Side-chain changes in a minibinder against a bacterial EthD domain-containing protein

The target, an EthD domain-containing protein: MSIKTILGYDIVPGVSEEEYEAWLFDVHAPDLLANPHLDKIVFNKVLRPVTQASGGTADVPEGLTFYRIAEMYYADEEAYQRYLAWFDENPLPKDRGPGGRTAFRFYLVTESTTVTR

The starting minibinder, 92 residues long: GTVLVSVLKPDATVDRIELFNDGSGDSYVLVLFIDKNGNTVGIANVDFDDDEEVIPELVSLKSSKRLERTTPFFKVIFEDGVLRVRRLRKKR

Predicted complex (target, then binder):
Amino acid sequence: MSIKTILGYDIVPGVSEEEYEAWLFDVHAPDLLANPHLDKIVFNKVLRPVTQASGGTADVPEGLTFYRIAEMYYADEEAYQRYLAWFDENPLPKDRGPGGRTAFRFYLVTESTTVTR
Amino acid sequence: GTVLVSVLKPDATVDRIELFNDGSGDSYVLVLFIDKNGNTVGIANVDFDDDEEVIPELVSLKSSKRLERTTPFFKVIFEDGVLRVRRLRKKR
Repeated sequence: MSIKTILGYDIVPGVSEEEYEAWLFDVHAPDLLANPHLDKIVFNKVLRPVTQASGGTADVPEGLTFYRIAEMYYADEEAYQRYLAWFDENPLPKDRGPGGRTAFRFYLVTESTTVTR
Repeated sequence: GTVLVSVLKPDATVDRIELFNDGSGDSYVLVLFIDKNGNTVGIANVDFDDDEEVIPELVSLKSSKRLERTTPFFKVIFEDGVLRVRRLRKKR
């Protein structure tokens, strides 16, 4: 059964969107994808929350600040555990990771079922 | 160093902690605070300066016991509302 992790995050104050995206797409994503147990990443820029059945945005909770949502794909639970272990054995150099750049707000491990036409 | 904490459920009781660092070695760790039902009630983003060995941080979450986790890069303790993160390796 497929595993997808879902991470909500903001950009750390003082880091511009341009600086963040240059790092994210040119440095961080390639570093993550070097891990052979990670199948795919999808980065989502949140356009707006929807808080009404009509599709409106009224009554947005204070503190709903998720700037972006990342989705990371693994073949199964074993692949996800091997992904974690791989980075324990293959640490990145200092200053290449999310420290000082990304403020994670949640991290969910989910089991995915895809339904298509 | 810098610690950015998101408390998703204030004053929740933490049952365990989990650690993730996405290959950052001993320079960064993400700490998940998880309640007895398996829900994440908080998350701490912990980033070390070069010369830091231990970072303490007050977190507005509770625990009924001393919680700890050890990885190749960190020993992390949460007790009495204080998160302590100790590096176990340094970049040479």

The site includes a target strand carrying Phe104 to Tyr107, a stretch from Pro91 to Gly100 that is largely loop, and helical residues such as Leu32, Tyr83 and Asp88. The binder meets it with several strands and loops. Nothing here is measured in a binding experiment: all structures and outcomes are computed predictions. Each variant is built on the running best, initially the starting design, and compared with it. From here on, residues belong to the binder unless assigned to the target.

1. What does Asp22Glu do in a binder loop? Predicted affinity stays about the same, and the change is not kept. Asp22 rests against target Leu32 and hydrogen-bonds to target Tyr83. Glutamate carries the same charge one carbon farther out and only grazes a largely nonpolar group of target residues, including Leu7, Pro98 and Phe104. The aspartate's contacts therefore seem to bring little net benefit.

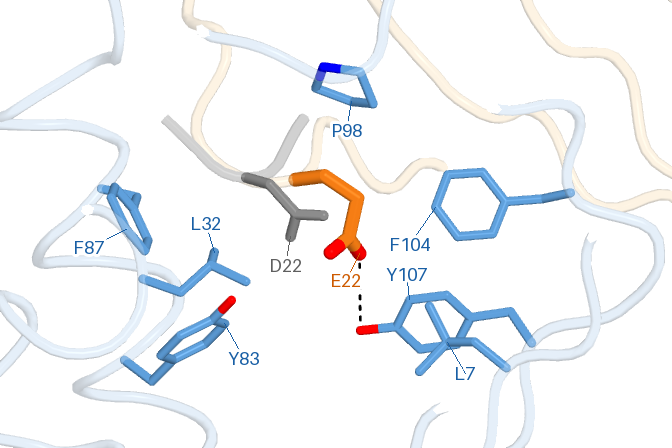
Asp22Glu, with the old side chain in gray, the new one in orange, and target residues including Leu32, Tyr83 and Phe104 in blue. The close-ups each come from a single predicted structure, whose polar contacts are dashed; only those that persist from model to model count as bonds in the text.

2. How do Asn45Ser, Asp47Glu and Phe73Asn fare together? Predicted affinity decreases sharply. In the running best, Asn45 on the fourth strand hydrogen-bonds to the backbone of target Phe104, Asp47 lies against target Gly99, and the loop residue Phe73 meets target Asp88 and Pro91. The variant cannot be placed reliably on the target, so its contacts are unknown. Serine may be too short for the backbone bond, but no single change can be blamed.

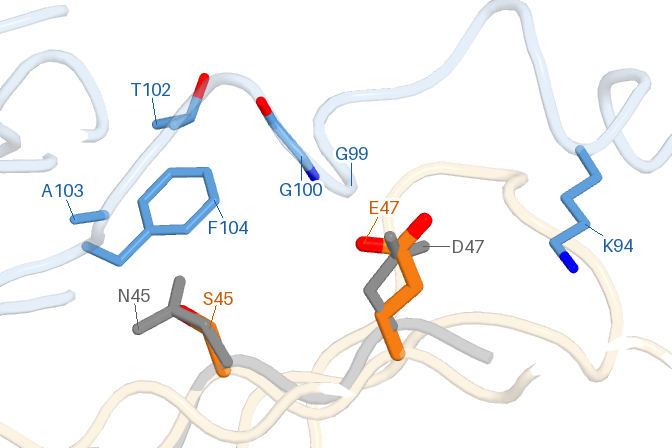
Asp47Glu and Asn45Ser, with target Lys94, Gly99, Ala103 and Phe104.

3. What follows from Tyr28Ile, Asp50Trp and Lys91Glu? They are expected to hurt badly, and no dependable arrangement of the complex emerges. Tyr28, on the third strand, had covered target Pro98 and Gly99. In the loops, Asp50 had formed a salt bridge with target Lys94, while Lys91 had no lasting contact. Flat rings sit well on proline and glycine, so losing the tyrosine is a plausible cause, though it is not tested alone.

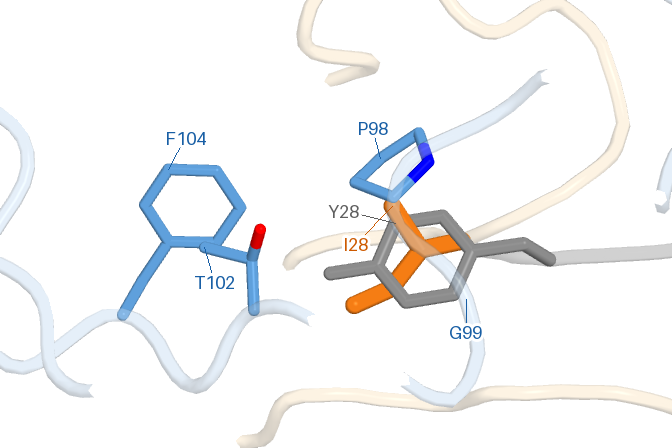
Tyr28Ile beside target Pro98, Gly99, Thr102 and Phe104.

4. What is the effect of the loop changes Ser24Asn and Asp50Glu? Predicted affinity is essentially unchanged, so the starting design remains the running best. Asn24 settles against target Pro98, which serine only brushed. Glu50 lets go of target Lys94, but Asp47 takes over the salt bridge, an exchange that may explain the even result.

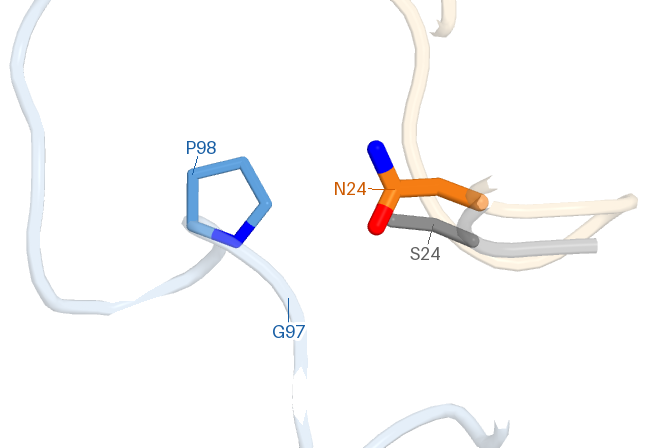
Ser24Asn near target Gly97 and Pro98.

5. What happens with Leu4Arg and Thr40Gln? Predicted affinity increases, and both enter the running best. Position 4, on the first strand, touches target Val12 with either side chain. The loop residue Thr40 hardly reached target Tyr107, whereas the longer glutamine hydrogen-bonds to that residue's backbone and lies against target Phe106. These contacts point to Gln40, although the two changes are not separated.

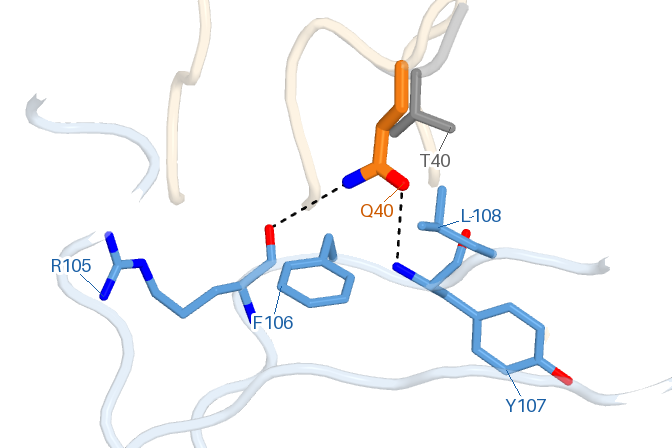
Thr40Gln alongside target Arg105, Phe106, Tyr107 and Leu108.

6. Does Leu30Asn, on the third strand, help or hurt? It is expected to help, and it is carried forward. Both side chains touch target Phe104, so the differences lie elsewhere. Phe20 and Asp22 now reach that ring too, and Asp22 hydrogen-bonds to target His28. Meanwhile Arg4 leaves target Val12, and target Tyr107 loses its contact with Leu32 and its backbone bond to Gln40. Asparagine may let the binder seat itself better around target Phe104.

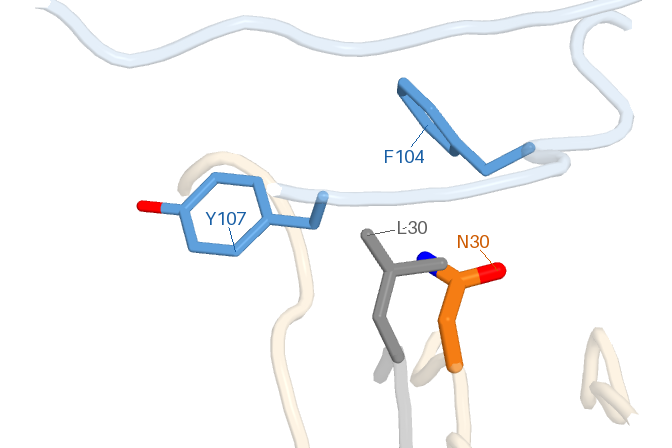
Leu30Asn with target Phe104 and Tyr107.

7. Where do Phe20Met and Phe48Tyr leave the design? Predicted affinity holds roughly level, and neither is kept. On the second strand, Met20 retains target Tyr107 but trades target Phe104 for Leu84. In its loop, Tyr48 loses the backbone hydrogen bond that Phe48 made to target Lys94. Asp22 switches its hydrogen bonding from target His28 to target Tyr83 and Tyr107, so gains and losses may cancel.

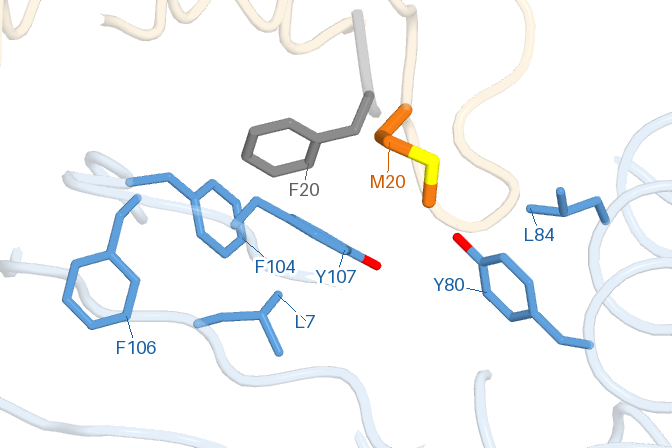
Phe20Met among target Leu7, Leu84, Phe104 and Tyr107.

8. What about Phe20Tyr alone? Predicted affinity decreases. Tyrosine keeps the contacts with target Phe104 and Tyr107 and adds target Leu7, while Leu32 regains target Tyr107 and Asp22 slips off target Phe104. The contacts do not clearly explain the decline. One possibility is that the added hydroxyl gives up water in these nonpolar surroundings without finding a partner.

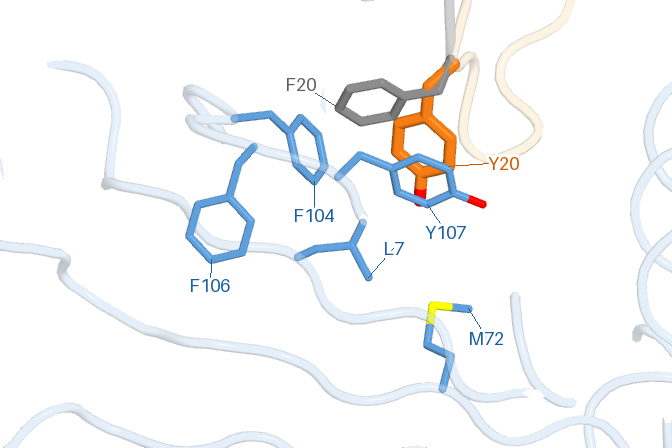
Phe20Tyr with target Leu7, Met72, Phe104 and Tyr107.

9. How does Phe20Met do when paired with Pro72Glu? This pair is expected to hurt. Met20 again holds target Tyr107 and loses target Phe104, and Asp22 shifts as in variant 7. The loop residue Pro72 only skimmed target Asp88, and glutamate now puts a negative charge beside that acid. Since Phe20Met was tolerated with a different partner, repulsion is the likelier cause.

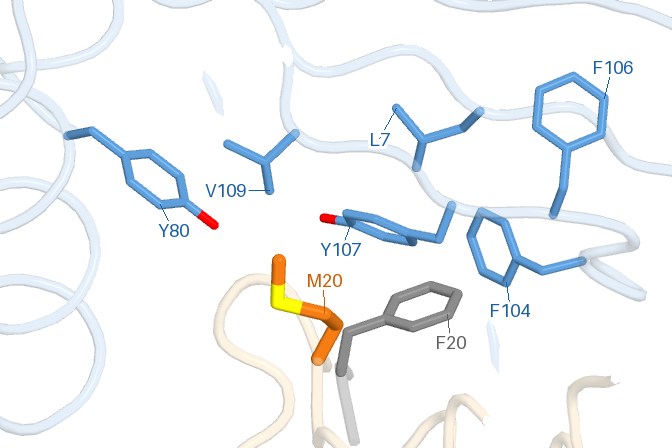
Phe20Met near target Tyr80, Phe104, Tyr107 and Val109.

10. What comes of Asp47Ser, Phe48His and Phe73Trp? There is a large decrease in predicted affinity. In the running best, Asp47 forms a salt bridge with target Lys94, lies against target Gly99 and hydrogen-bonds to the backbone of target Gly100. Short, neutral serine keeps only glancing contact. His48 loses the backbone bond to target Lys94, and Trp73 holds target Asp88 but not Pro91. The grip on this stretch seems to weaken at several points at once.

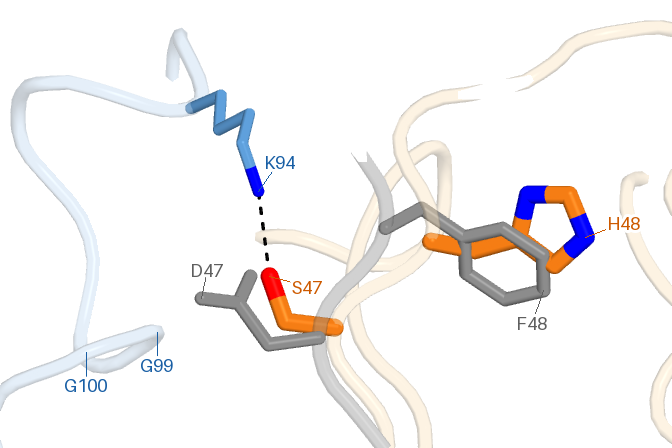
Asp47Ser and Phe48His beside target Lys94, Gly99 and Gly100.

11. How does the design respond to Asp22Met, Arg69Ile and Pro72Lys? Predicted affinity increases, and all three join the running best. Asp22 had touched target Phe104 and bonded to target His28. Methionine gives up that bond and nestles among target Leu7, Leu32, Met72, Pro98 and Phe104, a pocket that should suit a flexible, nonpolar chain. Lys72 hydrogen-bonds to the backbone of target Asp88 and forms a salt bridge with target Glu89, which fits the charge argument of variant 9. Position 69, on the sixth strand, has no stable contact before or after. The pocket, the charge pairing or both could account for the gain.

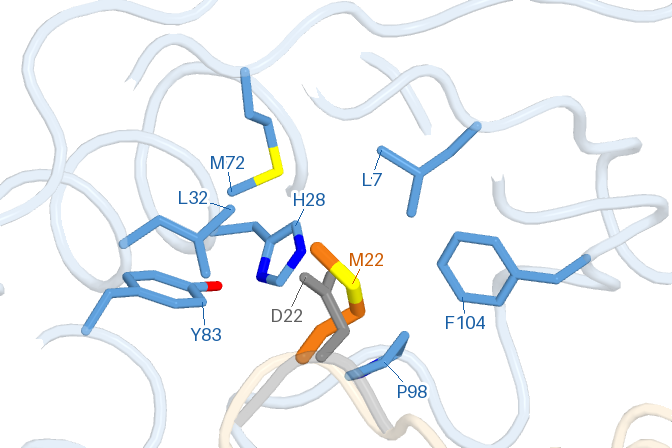
Asp22Met among target Leu7, His28, Leu32, Met72, Pro98 and Phe104.

12. What does Asp50Glu do by itself? It is expected to make little difference, and it is left out. Asp50 by now only brushes target Lys94, and glutamate makes no persistent contact. With Asp47 supplying the salt bridge, position 50 appears to be peripheral.

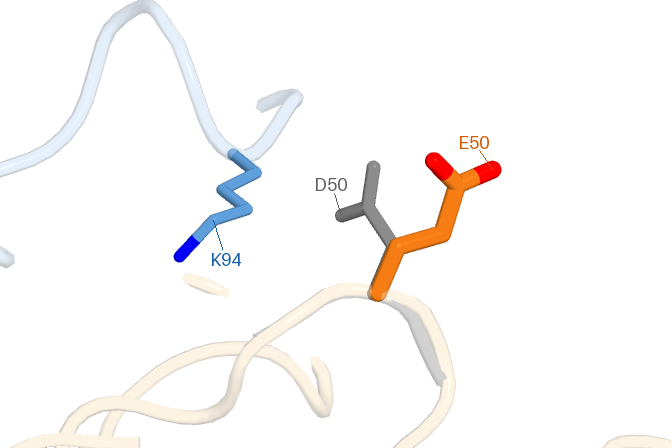
Asp50Glu and target Lys94.

13. What results from the strand changes Asn30Met, Leu32Tyr and Asn45Gln? Predicted affinity decreases steeply, and the modelled complex is too uncertain to show new contacts. The original residues all lie against one target strand: Asn30 at target Phe104, Leu32 at target Tyr107, and Asn45 at target Ala103 and the adjoining backbone. Each replacement is larger, so together they may crowd a closely fitting surface.

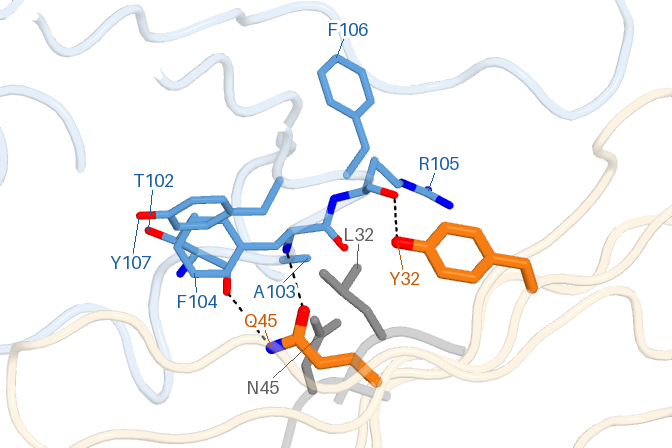
Asn45Gln and Leu32Tyr along target Thr102 to Tyr107.

14. How do Phe20Tyr and Asp50Glu fare with Met22 in place? Together they are expected to hurt. Phe20 touches target Leu7, Phe104 and Tyr107, but tyrosine keeps only the last, and Tyr28 loses its hydrogen bond to the backbone of target Thr102. Glu50 again has no lasting contact. Because Asp50Glu alone was neutral, Tyr20 is the probable cause, in agreement with variant 8.

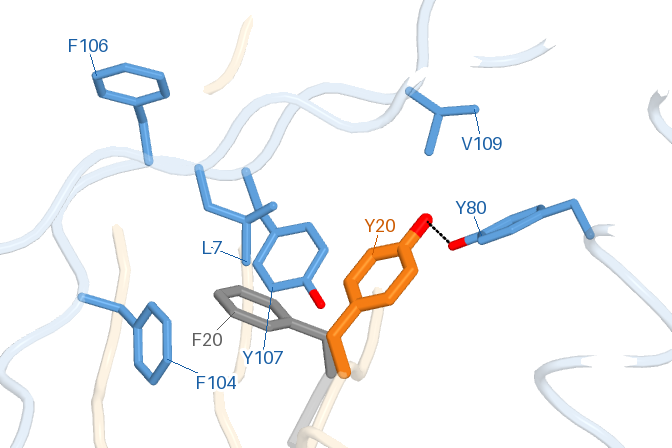
Phe20Tyr beside target Leu7, Tyr80, Phe104 and Tyr107.

15. What is the outcome of Asn30Trp, Asp47Gly and Phe73Lys? Predicted affinity decreases greatly. Trp30 extends beyond target Phe104 to target Pro98 and Gly99, while Met22 loses target Leu7, Leu32 and Met72, as though the large ring propped it out of its pocket. Gly47 keeps none of the aspartate's contacts. Lys73 forms a salt bridge with target Asp88 but gives up target Pro91. Any of these losses could contribute.

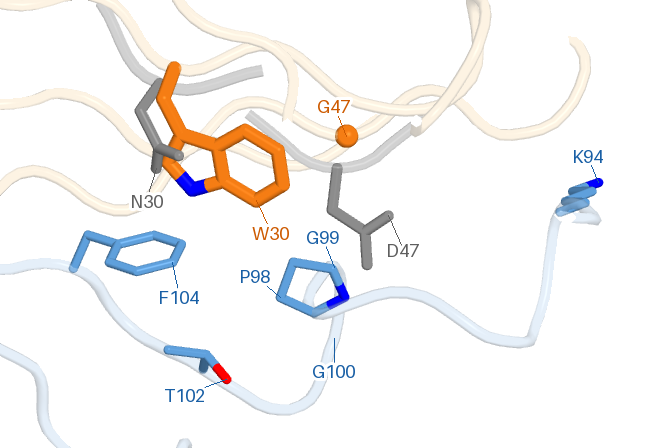
Asn30Trp and Asp47Gly with target Lys94, Pro98, Gly99 and Phe104.

16. What if one loop takes Gly23Tyr, Ser24Tyr and Gly25Leu? The set is expected to hurt severely. Tyr23 preserves glycine's backbone hydrogen bond with target Leu92 and adds contacts with target Leu32, Tyr83 and Phe87. Tyr24 and Leu25 press against the target loop that their predecessors only grazed. However, Met22 loses target Leu7 and Leu32, and Phe20 loses target Phe104. The added bulk seems to displace contacts worth more than those it makes.

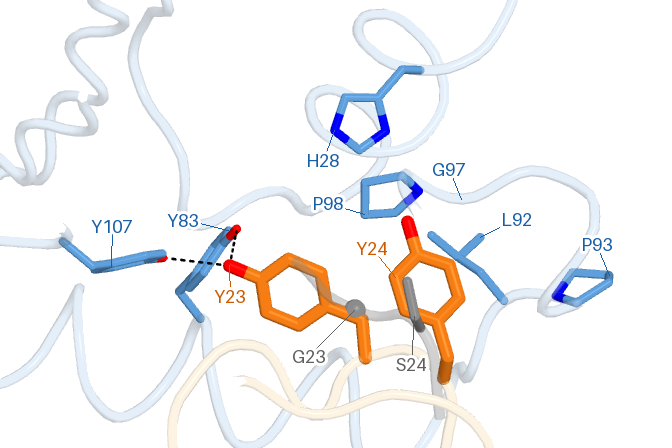
Gly23Tyr and Ser24Tyr near target Tyr83, Leu92, Pro93 and Pro98.

17. What do Asn21Val and Met22Tyr do in the same loop? They bring a large decrease in predicted affinity. Val21 drops a faint contact with target Pro98, and Tyr22 reaches all of methionine's partners plus target His28. Elsewhere, Phe73 leaves target Pro91 and Arg4 regains target Val12. These contacts do not explain so large a fall. The rigid, hydroxyl-bearing ring may fit the pocket poorly, or branched valine may distort the loop.

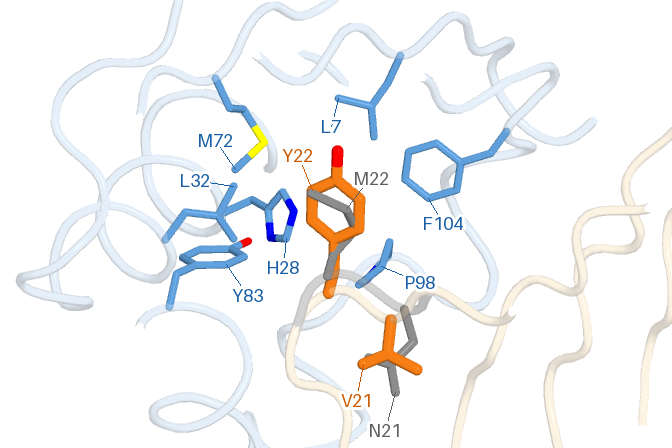
Met22Tyr and Asn21Val with target Leu7, His28, Leu32, Met72 and Pro98.

The overall best is variant 11, which carries Leu4Arg, Asp22Met, Leu30Asn, Thr40Gln, Arg69Ile and Pro72Lys. Its predicted affinity is far above that of the starting design, and its interface is modelled with confidence.

Its sequence: GTVRVSVLKPDATVDRIELFNMGSGDSYVNVLFIDKNGNQVGIANVDFDDDEEVIPELVSLKSSKRLEITTKFFKVIFEDGVLRVRRLRKKR

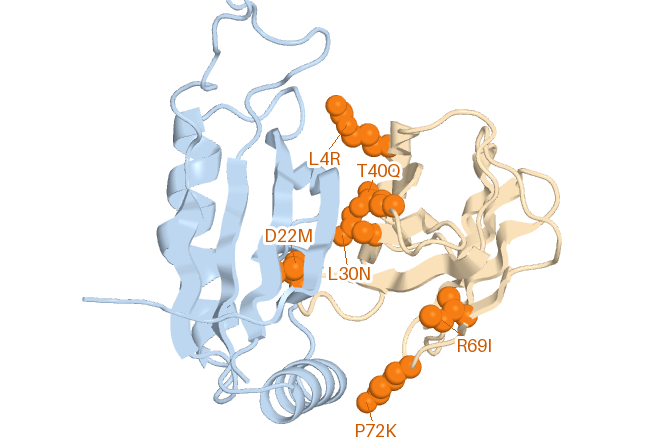
The whole final complex, with the target in pale blue, the binder in pale orange, and side chains that differ from the start as orange spheres.

The predictions favor a nonpolar center around target Phe104, with phenylalanine at binder position 20 and flexible methionine at 22, reaching toward target Leu7, Leu32 and Met72. Along the target strand, they favor the modest size of Asn30, Leu32 and Ile43, with the amides Gln40 and Asn45 bonding to the target backbone. Around this center, the preferred design lays the rings of Tyr28 and Phe73 on target Pro98 and Pro91, respectively. It also matches charges, setting Asp47 against target Lys94 and Lys72 against target Asp88 and Glu89. Asn30 and the preference for phenylalanine over tyrosine at 20 rest on single changes, while the rest is inferred from grouped changes and modelled contacts.

The predictions disfavor a hydroxyl on the ring at position 20. With less certainty about the individual causes, they also disfavor an acid at 72, tyrosine at 22, added bulk at 23 to 25, 30 or 32, and replacement of Tyr28, Asn45, Asp47 or Phe73. Extra contacts appear to be a poor trade when they draw Phe20 and Met22 away from the nonpolar center.